# Design review: a minibinder against a polymerase nucleotidyl transferase domain

The starting design was a 63-residue minibinder that set two helices and an N-terminal loop against its target, a polymerase nucleotidyl transferase domain-containing protein from Gammaproteobacteria.

Target sequence: MENMEDFKADLTKLSSLQIVRKHVFNGQSKILCEDMVYELKEEICSYLNIDFNDVVLVGSGKMGFSIKPSRRYGEFNDDSDLDIAIVSPHLFHTVWKEAFSYKKSRAYWPDSDSFFQFLAAGWVRPDKLPSSKYFEFTGHWWNFFNKVTSSAKYGPYKIRAGLYQSWFFLEEYQKICVEQCIDEVKK

Starting binder sequence: FFGDFDSEEKRQIYEQFKRRVENGEVTTPESANIFSLFMLEIDDKDKELKDEATDLMKDLGFI

Predicted complex (target, then binder):
Amino acid sequence: MENMEDFKADLTKLSSLQIVRKHVFNGQSKILCEDMVYELKEEICSYLNIDFNDVVLVGSGKMGFSIKPSRRYGEFNDDSDLDIAIVSPHLFHTVWKEAFSYKKSRAYWPDSDSFFQFLAAGWVRPDKLPSSKYFEFTGHWWNFFNKVTSSAKYGPYKIRAGLYQSWFFLEEYQKICVEQCIDEVKK
Amino acid sequence: FFGDFDSEEKRQIYEQFKRRVENGEVTTPESANIFSLFMLEIDDKDKELKDEATDLMKDLGFI
Repeated sequence: MENMEDFKADLTKLSSLQIVRKHVFNGQSKILCEDMVYELKEEICSYLNIDFNDVVLVGSGKMGFSIKPSRRYGEFNDDSDLDIAIVSPHLFHTVWKEAFSYKKSRAYWPDSDSFFQFLAAGWVRPDKLPSSKYFEFTGHWWNFFNKVTSSAKYGPYKIRAGLYQSWFFLEEYQKICVEQCIDEVKK
Repeated sequence: FFGDFDSEEKRQIYEQFKRRVENGEVTTPESANIFSLFMLEIDDKDKELKDEATDLMKDLGFI
């Protein structure tokens, strides 16, 4: 795989941030054609009422291979997810206000401490949100992504997304596995 | 995000960081900061790993 070899070659030449920008964010997906990536981003941005350019395909669905420890350099396959990153300060702030109000209500929320720890690090984890029974954003989020997944329009893959306050925080999270790859080569 | 790590993957990331510490290779604030961010992934389901990682970071003076 030519793009995998280019990634490996860069591990000794570029910083972790440069590798994230060059290989994760820049360029075309190796899995979805340009029209499918456009349609997926258009569906997401229209539903969430956010800018089209705030939606980015990342992970093995972008690069064509995984850099996670257990499957490092394993090719994208039918068991792989399509991972979406959403960078929206406005939506992040809206969710923060609603989550804060929900916390103040003292309603049941077993993951609240974890949710706010990730929030302080610029990441809204949808799996840590309050129950959709009492928190509308949870329902809106999961109903949409489950619907897009079940449509099979983009293949048989689970489509998952995370919400980030800024490109700074998204970049920091994307560097975790890249740093592991760099360290592995240095050894 | 490259992100939903299973328990085995979380252990592997921790063990690689621990080896770098033991070898004296944790020399930049960036390496320590990225690992601190990773520790948010270690939740109550991974309690043993959480305790180990927390103890390591305390020993290094990062928390």

Every structure and outcome here reflects a computed view of the interface, not a laboratory measurement.

The binder's first helix ran from the target's Lys68, Pro69 and Ser70 loop to its helical residues Gln180 and Asp183. The second helix lay along the target's helical face from Glu172 to Glu179 and reached across to Gln117, Phe118, Trp123 and Arg125. The N-terminal loop met target Lys68, Trp123 and Cys177. Each variant was made from the best design so far, called the parent, and compared with it. All substitutions were in the binder.

## The start of the second helix and the loops

The first variant changed Glu30 to Asn. In the second helix, Glu30 had formed a salt bridge with target Lys175 while lying near the like charge of target Glu179. The model estimated that the substitution diminished binding, and it was dropped. Asn30 could not be placed reliably. Losing the attraction to Lys175 may have cost more than relief from Glu179 returned, but no dependable structure supported that reading.

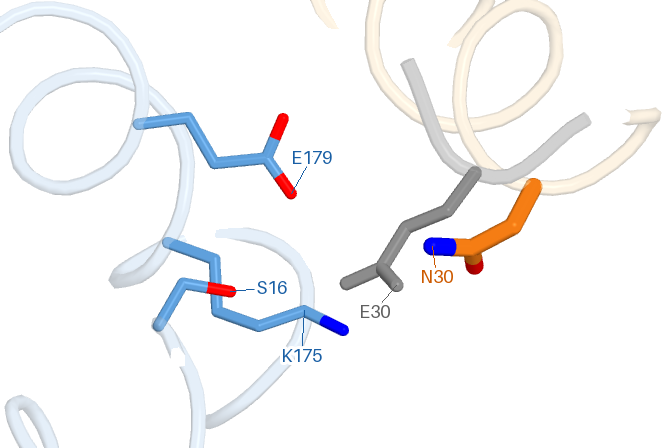
Glu30 to Asn is shown near target Lys175 and Glu179, with the old side chain gray, the new one orange and target residues blue. The close-ups each come from a single predicted structure, whose polar contacts are dashed; the text goes by what most predictions agree on, which may be fewer bonds.

The next variant combined Phe5 to Gln with Glu30 to Ser. Phe5, in the N-terminal loop, had rested against target Lys68 and Cys177, and Glu30 had paired with target Lys175. Introduced into the parent, the substitutions produced a large loss in predicted binding, and neither was kept. The variant's position on the target was uncertain. Giving up aromatic packing and a salt bridge together was a plausible cause, though their shares could not be separated.

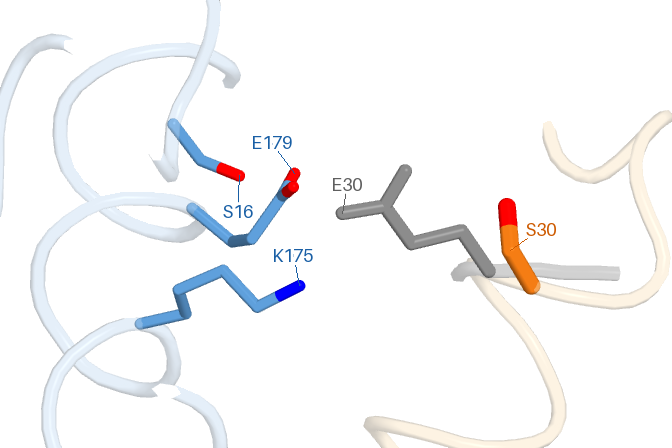
Glu30 to Ser is shown near target Lys175 and Glu179, with the variant laid onto the parent's pose.

Asp4 to Trp and Asp43 to Tyr together replaced acidic loop residues with aromatic ones. Asp4 had made a backbone hydrogen bond to target Lys68, while Asp43 only grazed target Lys128. Modelled engagement of the target waned sharply, so the starting design remained the parent. No trustworthy arrangement of the complex emerged to explain the result. The added bulk or the lost negative charge may have been unsuitable near these lysines.

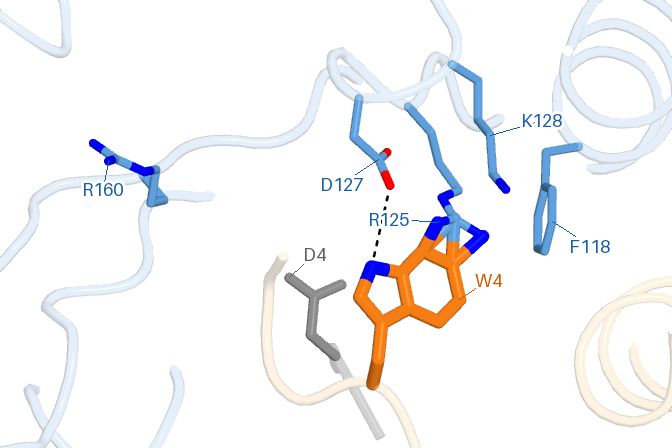
Asp4 to Trp is shown with target Phe118, Arg125, Asp127, Lys128 and Arg160.

## The contact faces of the two helices

Gln16 to Ser was paired with Leu37 to Ile. In the first helix, Gln16 had lain against target Gln180 and hydrogen-bonded to its side chain and backbone. In the second, Leu37 had contacted target Glu172 and Tyr173. The prediction was that the pair probably improved binding, and this variant became the parent.

Ser16 kept a hydrogen bond to Gln180 and also touched target Asp183, while Ile37 stayed against Glu172. Elsewhere, binder Phe1 gained a backbone hydrogen bond to target Asp83, and binder Phe2 and Ile13 met target Gly162 and Ile176, respectively. The salt bridges of binder Arg20 and Glu30 disappeared, as did the close approach of Glu30 to target Glu179, so the Glu30 bridge did not appear essential. The binder may have settled into a better overall fit, but neither substitution could be credited alone.

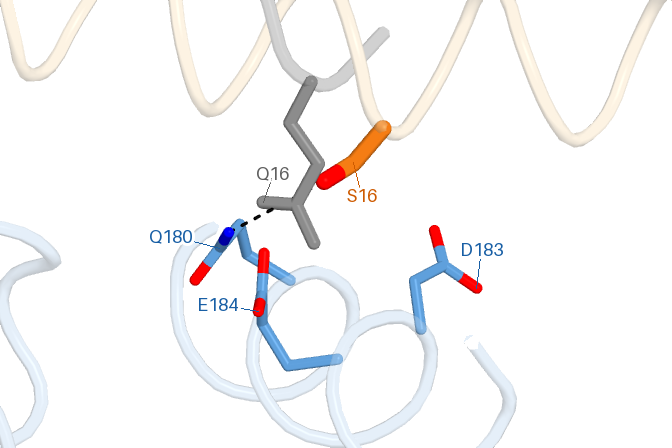
Gln16 to Ser is shown with target Gln180, Asp183 and Glu184.

Glu9 to Asp shortened an acidic side chain in the first helix by one methylene. In the parent, Glu9 had contacted target Lys68, Pro69 and Ser70, hydrogen-bonding to the backbone and side chain of Ser70. The computed change in binding was a large increase, and Asp9 was carried forward.

Asp9 preserved those hydrogen bonds and the Pro69 contact. Binder Asp6 now also hydrogen-bonded to Ser70 and binder Glu8 came against it, although Phe1 lost its bond to target Asp83. The shorter side chain likely drew this end of the binder closer to the target loop, letting neighbouring residues take part.

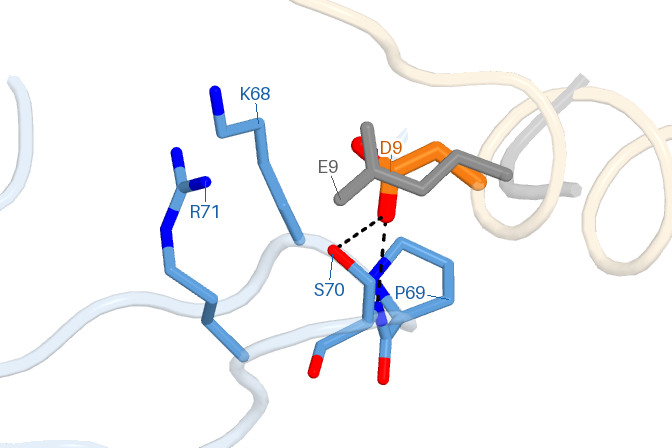
Glu9 to Asp is shown with target Lys68, Pro69, Ser70 and Arg71.

Ser16 to Glu altered a residue that by now hydrogen-bonded to both target Gln180 and Asp183. The model estimated that binding was greatly diminished, and Ser16 stayed. The glutamate had no dependable placement. A longer, negatively charged side chain would plausibly be repelled by Asp183, and it could not donate a hydrogen bond as the serine hydroxyl could.

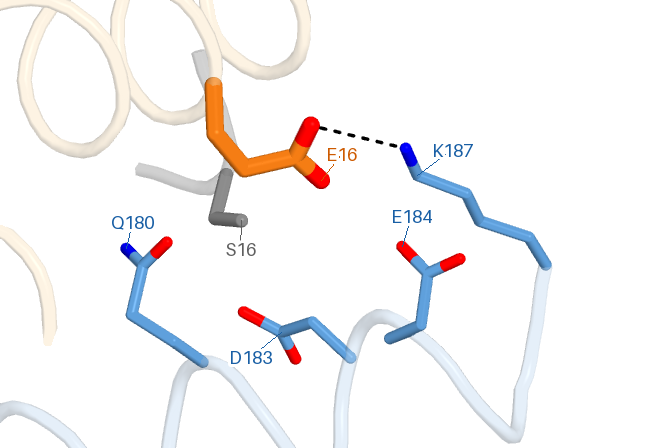
Ser16 to Glu is shown with target Gln180, Asp183, Glu184 and Lys187.

Glu41 to Val was made in the second helix. Glu41 had leaned on target Phe118, formed a salt bridge with Arg125 and hydrogen-bonded to Tyr173. In the parent, this substitution produced a large loss in predicted binding, and it was set aside.

Val41 made no consistent contact, and the binder shifted. Its Phe35 and Met39 found target Ala121 and Phe118, but Ile13 lost its packing and Ser16 its hydrogen bond with target Gln180. The glutamate's polar interactions probably helped hold both helices in register, which a short nonpolar side chain could not do.

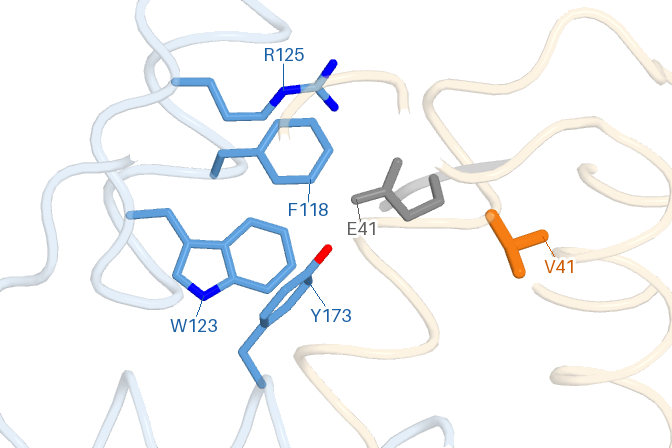
Glu41 to Val is shown with target Phe118, Trp123, Arg125 and Tyr173.

## The N-terminal phenylalanines

Phe2 to Leu was combined with Leu40 to Ile. Phe2 had nestled among target Pro126, Trp142 and the strand residues Arg160, Ala161 and Gly162, while Leu40, in the second helix, had covered target Gln117 and Phe118. Predicted engagement of the target waned, and the parent was retained.

Leu2 moved to target Val58, Asp83 and Tyr164, and binder Phe1 left target Lys68 for Arg160 and Ala161. Ile40 kept the same partners as leucine. The rearranged loop could have been responsible, but so could the β-branched isoleucine, which generally suits a helix less well.

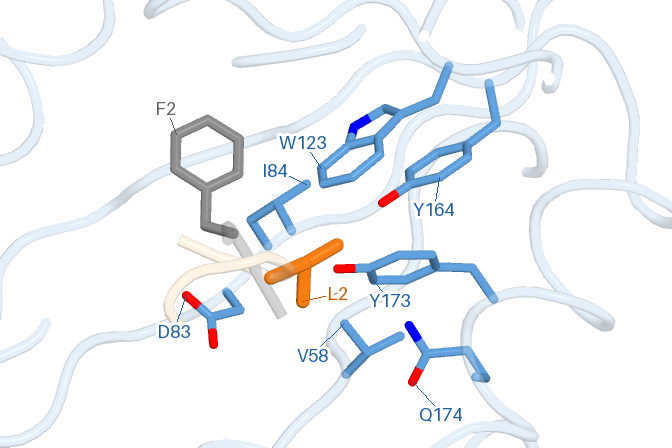
Phe2 to Leu is shown with target residues including Val58, Asp83, Trp123 and Tyr164.

Phe1 to Ser removed a ring that had touched target Ile67, Lys68 and Cys177. By the prediction, this probably made little difference to binding, and Phe1 was kept. Ser1 hydrogen-bonded to target Asp81 and made a backbone hydrogen bond to Lys68, while binder Asp4 lost a salt bridge with target Arg160. The new polar contacts may have offset what was lost.

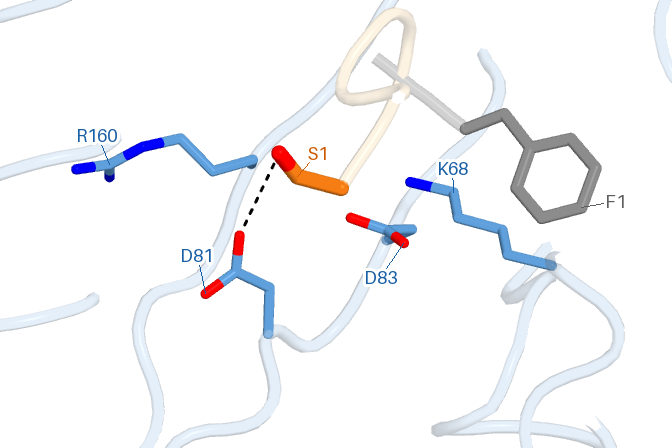
Phe1 to Ser is shown with target Lys68, Asp81, Asp83 and Arg160, with the parent laid onto the variant's pose.

Phe2 to Met put a flexible chain in place of the ring that had lain against target Pro126, Trp142 and the Arg160 to Gly162 strand. The computed change in binding was negligible, so the parent stood. Met2 contacted target Trp123, Arg160 and Ala161, and binder Phe1 regained its backbone hydrogen bond to target Asp83. Methionine seemed able to cover part of the same surface.

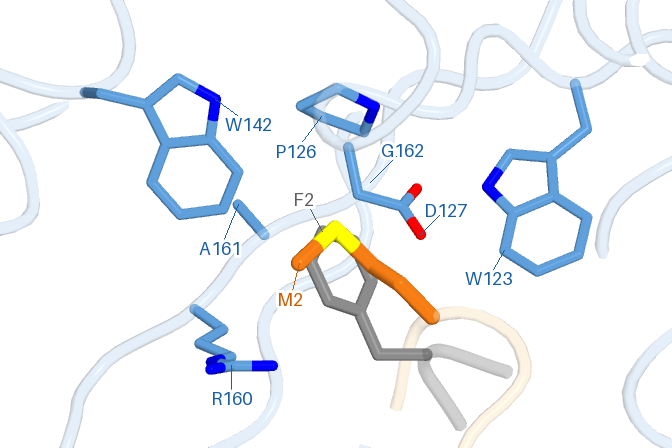
Phe2 to Met is shown with target residues including Trp123, Pro126, Trp142, Arg160 and Ala161.

Phe1 to Met made the same exchange at the residue touching target Ile67, Lys68 and Cys177. The model estimated that binding was essentially unchanged, and the substitution was not adopted. Met1 lay against target Arg160 instead. Together with the serine result, this suggested that the terminus could change partners at little cost.

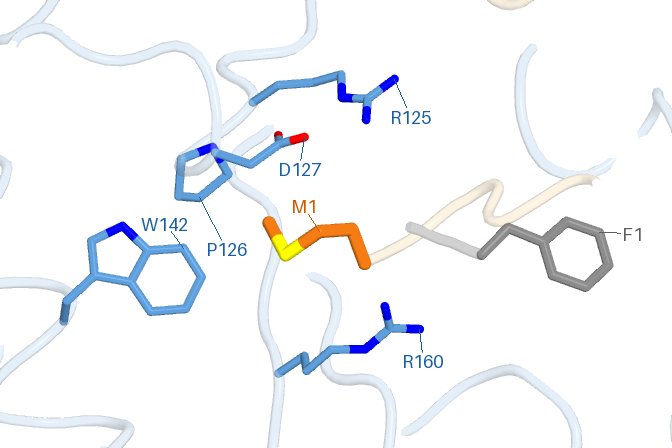
Phe1 to Met is shown with target Arg125, Pro126, Asp127, Trp142 and Arg160, with the parent laid onto the variant's pose.

## The target's charged helical face and the binder's N-terminal loop

Ile34 to Tyr enlarged a second-helix residue that had sat among target Glu172, Lys175, Ile176 and Glu179. Introduced into the parent, it produced a gain in predicted binding, and Tyr34 was carried forward.

Tyr34 lay against Lys175, Ile176 and Glu179 and made a backbone hydrogen bond to Glu172, which binder Asn33 now also touched. Binder Phe1 traded target Lys68 for Val58, and binder Arg19 lost a salt bridge with target Glu184. A broad, uncharged ring probably suited this surface by covering Ile176 and the aliphatic stems of its charged neighbours.

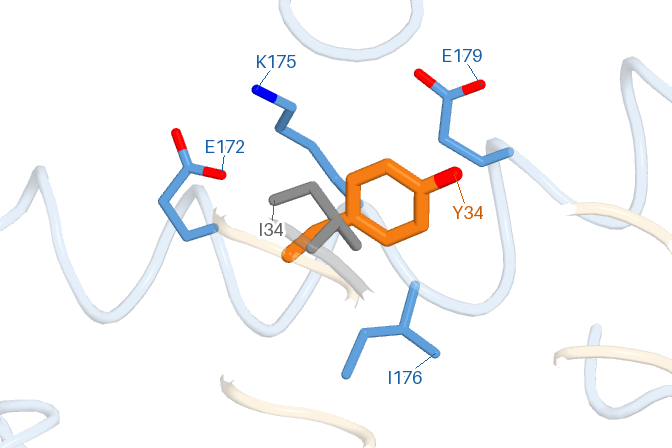
Ile34 to Tyr is shown with target Glu172, Lys175, Ile176 and Glu179.

Phe2 to Tyr added a hydroxyl to the ring. In this parent, Phe2 had contacted target Pro126 and the Arg160 to Gly162 strand, with a backbone hydrogen bond to Arg125. Modelled engagement of the target persisted at about the same level, and Phe2 stayed. Tyr2 only brushed target Asp83, Trp123, Arg160 and Tyr173, and binder Phe1 lost its packing against target Val58 and Tyr173. The thinner contacts did not explain the level outcome, unless the original packing had contributed little.

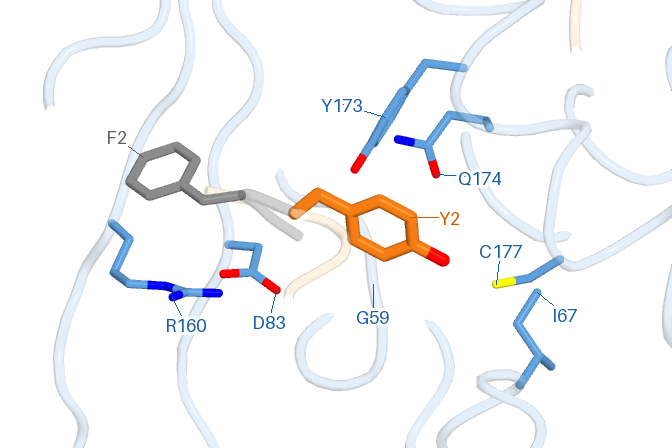
Phe2 to Tyr is shown with target residues including Asp83, Arg160 and Tyr173.

Arg19 to Lys was combined with Tyr34 to Arg. In the first helix, Arg19 had formed a salt bridge with target Asp183 near the like charge of Lys187. Tyr34 had covered target Lys175, Ile176 and Glu179 and bonded to Glu172. The prediction was that the pair probably impaired binding severely, and both were discarded.

Lys19 found no lasting partner, binder Arg20 took over the Asp183 bridge, and binder Ser16 lost its hydrogen bond to that residue. Arg34 formed salt bridges with Glu172 and Glu179, but it left Ile176 and sat close to the positive Lys175. Either site may have caused the loss, and the new salt bridges evidently did not compensate.

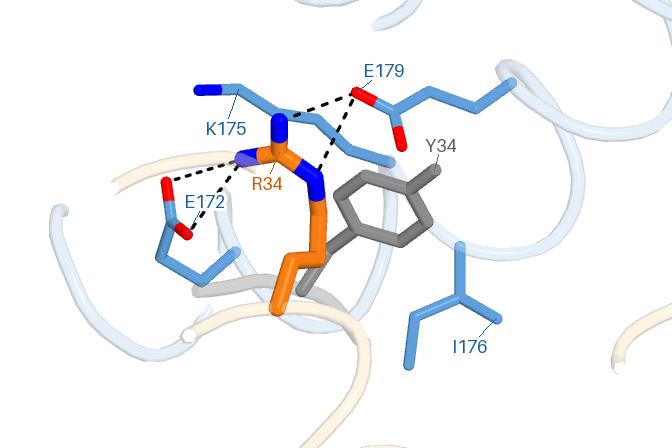
Tyr34 to Arg is shown with target Glu172, Lys175, Ile176 and Glu179.

Phe2 to Asp placed a small acid where the phenylalanine had met target Arg125, Pro126 and the Arg160 to Gly162 strand. The computed result was no appreciable change in binding, and the parent was kept. Asp2 made a backbone hydrogen bond to target Lys68, binder Phe1 moved onto Arg160, and binder Asp4 gained a salt bridge with Arg125. The loop apparently rearranged to absorb the change. Such tolerance cast suspicion on Leu40 to Ile in the earlier pairing with Leu2, though no variant isolated it.

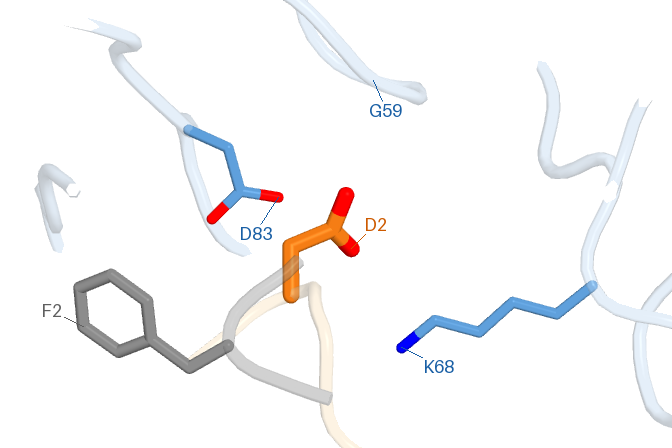
Phe2 to Asp is shown with target Gly59, Lys68 and Asp83, with the parent laid onto the variant's pose.

## The interface as a whole

The best design of the series carried Glu9 to Asp, Gln16 to Ser, Ile34 to Tyr and Leu37 to Ile. It ranked far above the start in predicted binding, and its interface was modelled with confidence.

Final binder sequence: FFGDFDSEDKRQIYESFKRRVENGEVTTPESANYFSIFMLEIDDKDKELKDEATDLMKDLGFI

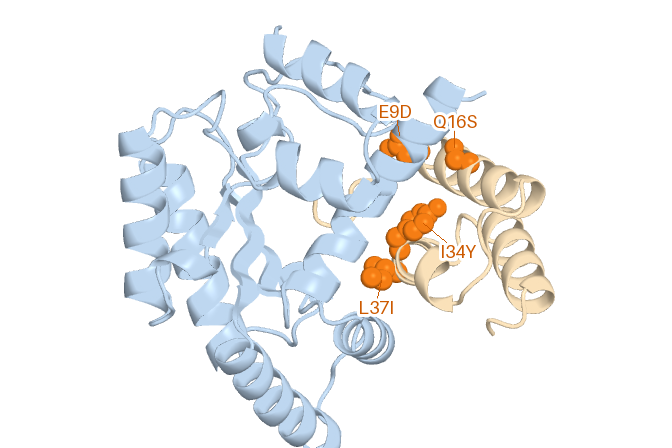
The final complex is shown with the target pale blue, the binder pale orange and the side chains that differ from the start as orange spheres.

On the binder's first helix, the predictions favored short hydrogen-bonding side chains: Asp9 at the target's Ser70 loop, and Ser16 beside target Gln180 and Asp183. On the second, they favored an aromatic Tyr34 over target Lys175, Ile176 and Glu179, and an acidic Glu41 paired with target Arg125. Binder Phe5, Ile13, Ile37, Phe38 and Leu40 supplied nonpolar packing, though none was varied alone, and the gain with Ser16 was inseparable from Ile37. Positions 1 and 2 accepted varied single substitutions without predicted gain or loss.

The predictions disfavored an acid at position 16, valine in place of Glu41 and, in the starting design, asparagine in place of Glu30. They also disfavored the pairs Gln5 with Ser30, Trp4 with Tyr43, Leu2 with Ile40, and Lys19 with Arg34. Overall, they pointed to close polar contacts and broad uncharged packing, with the salt bridge to target Arg125 left intact.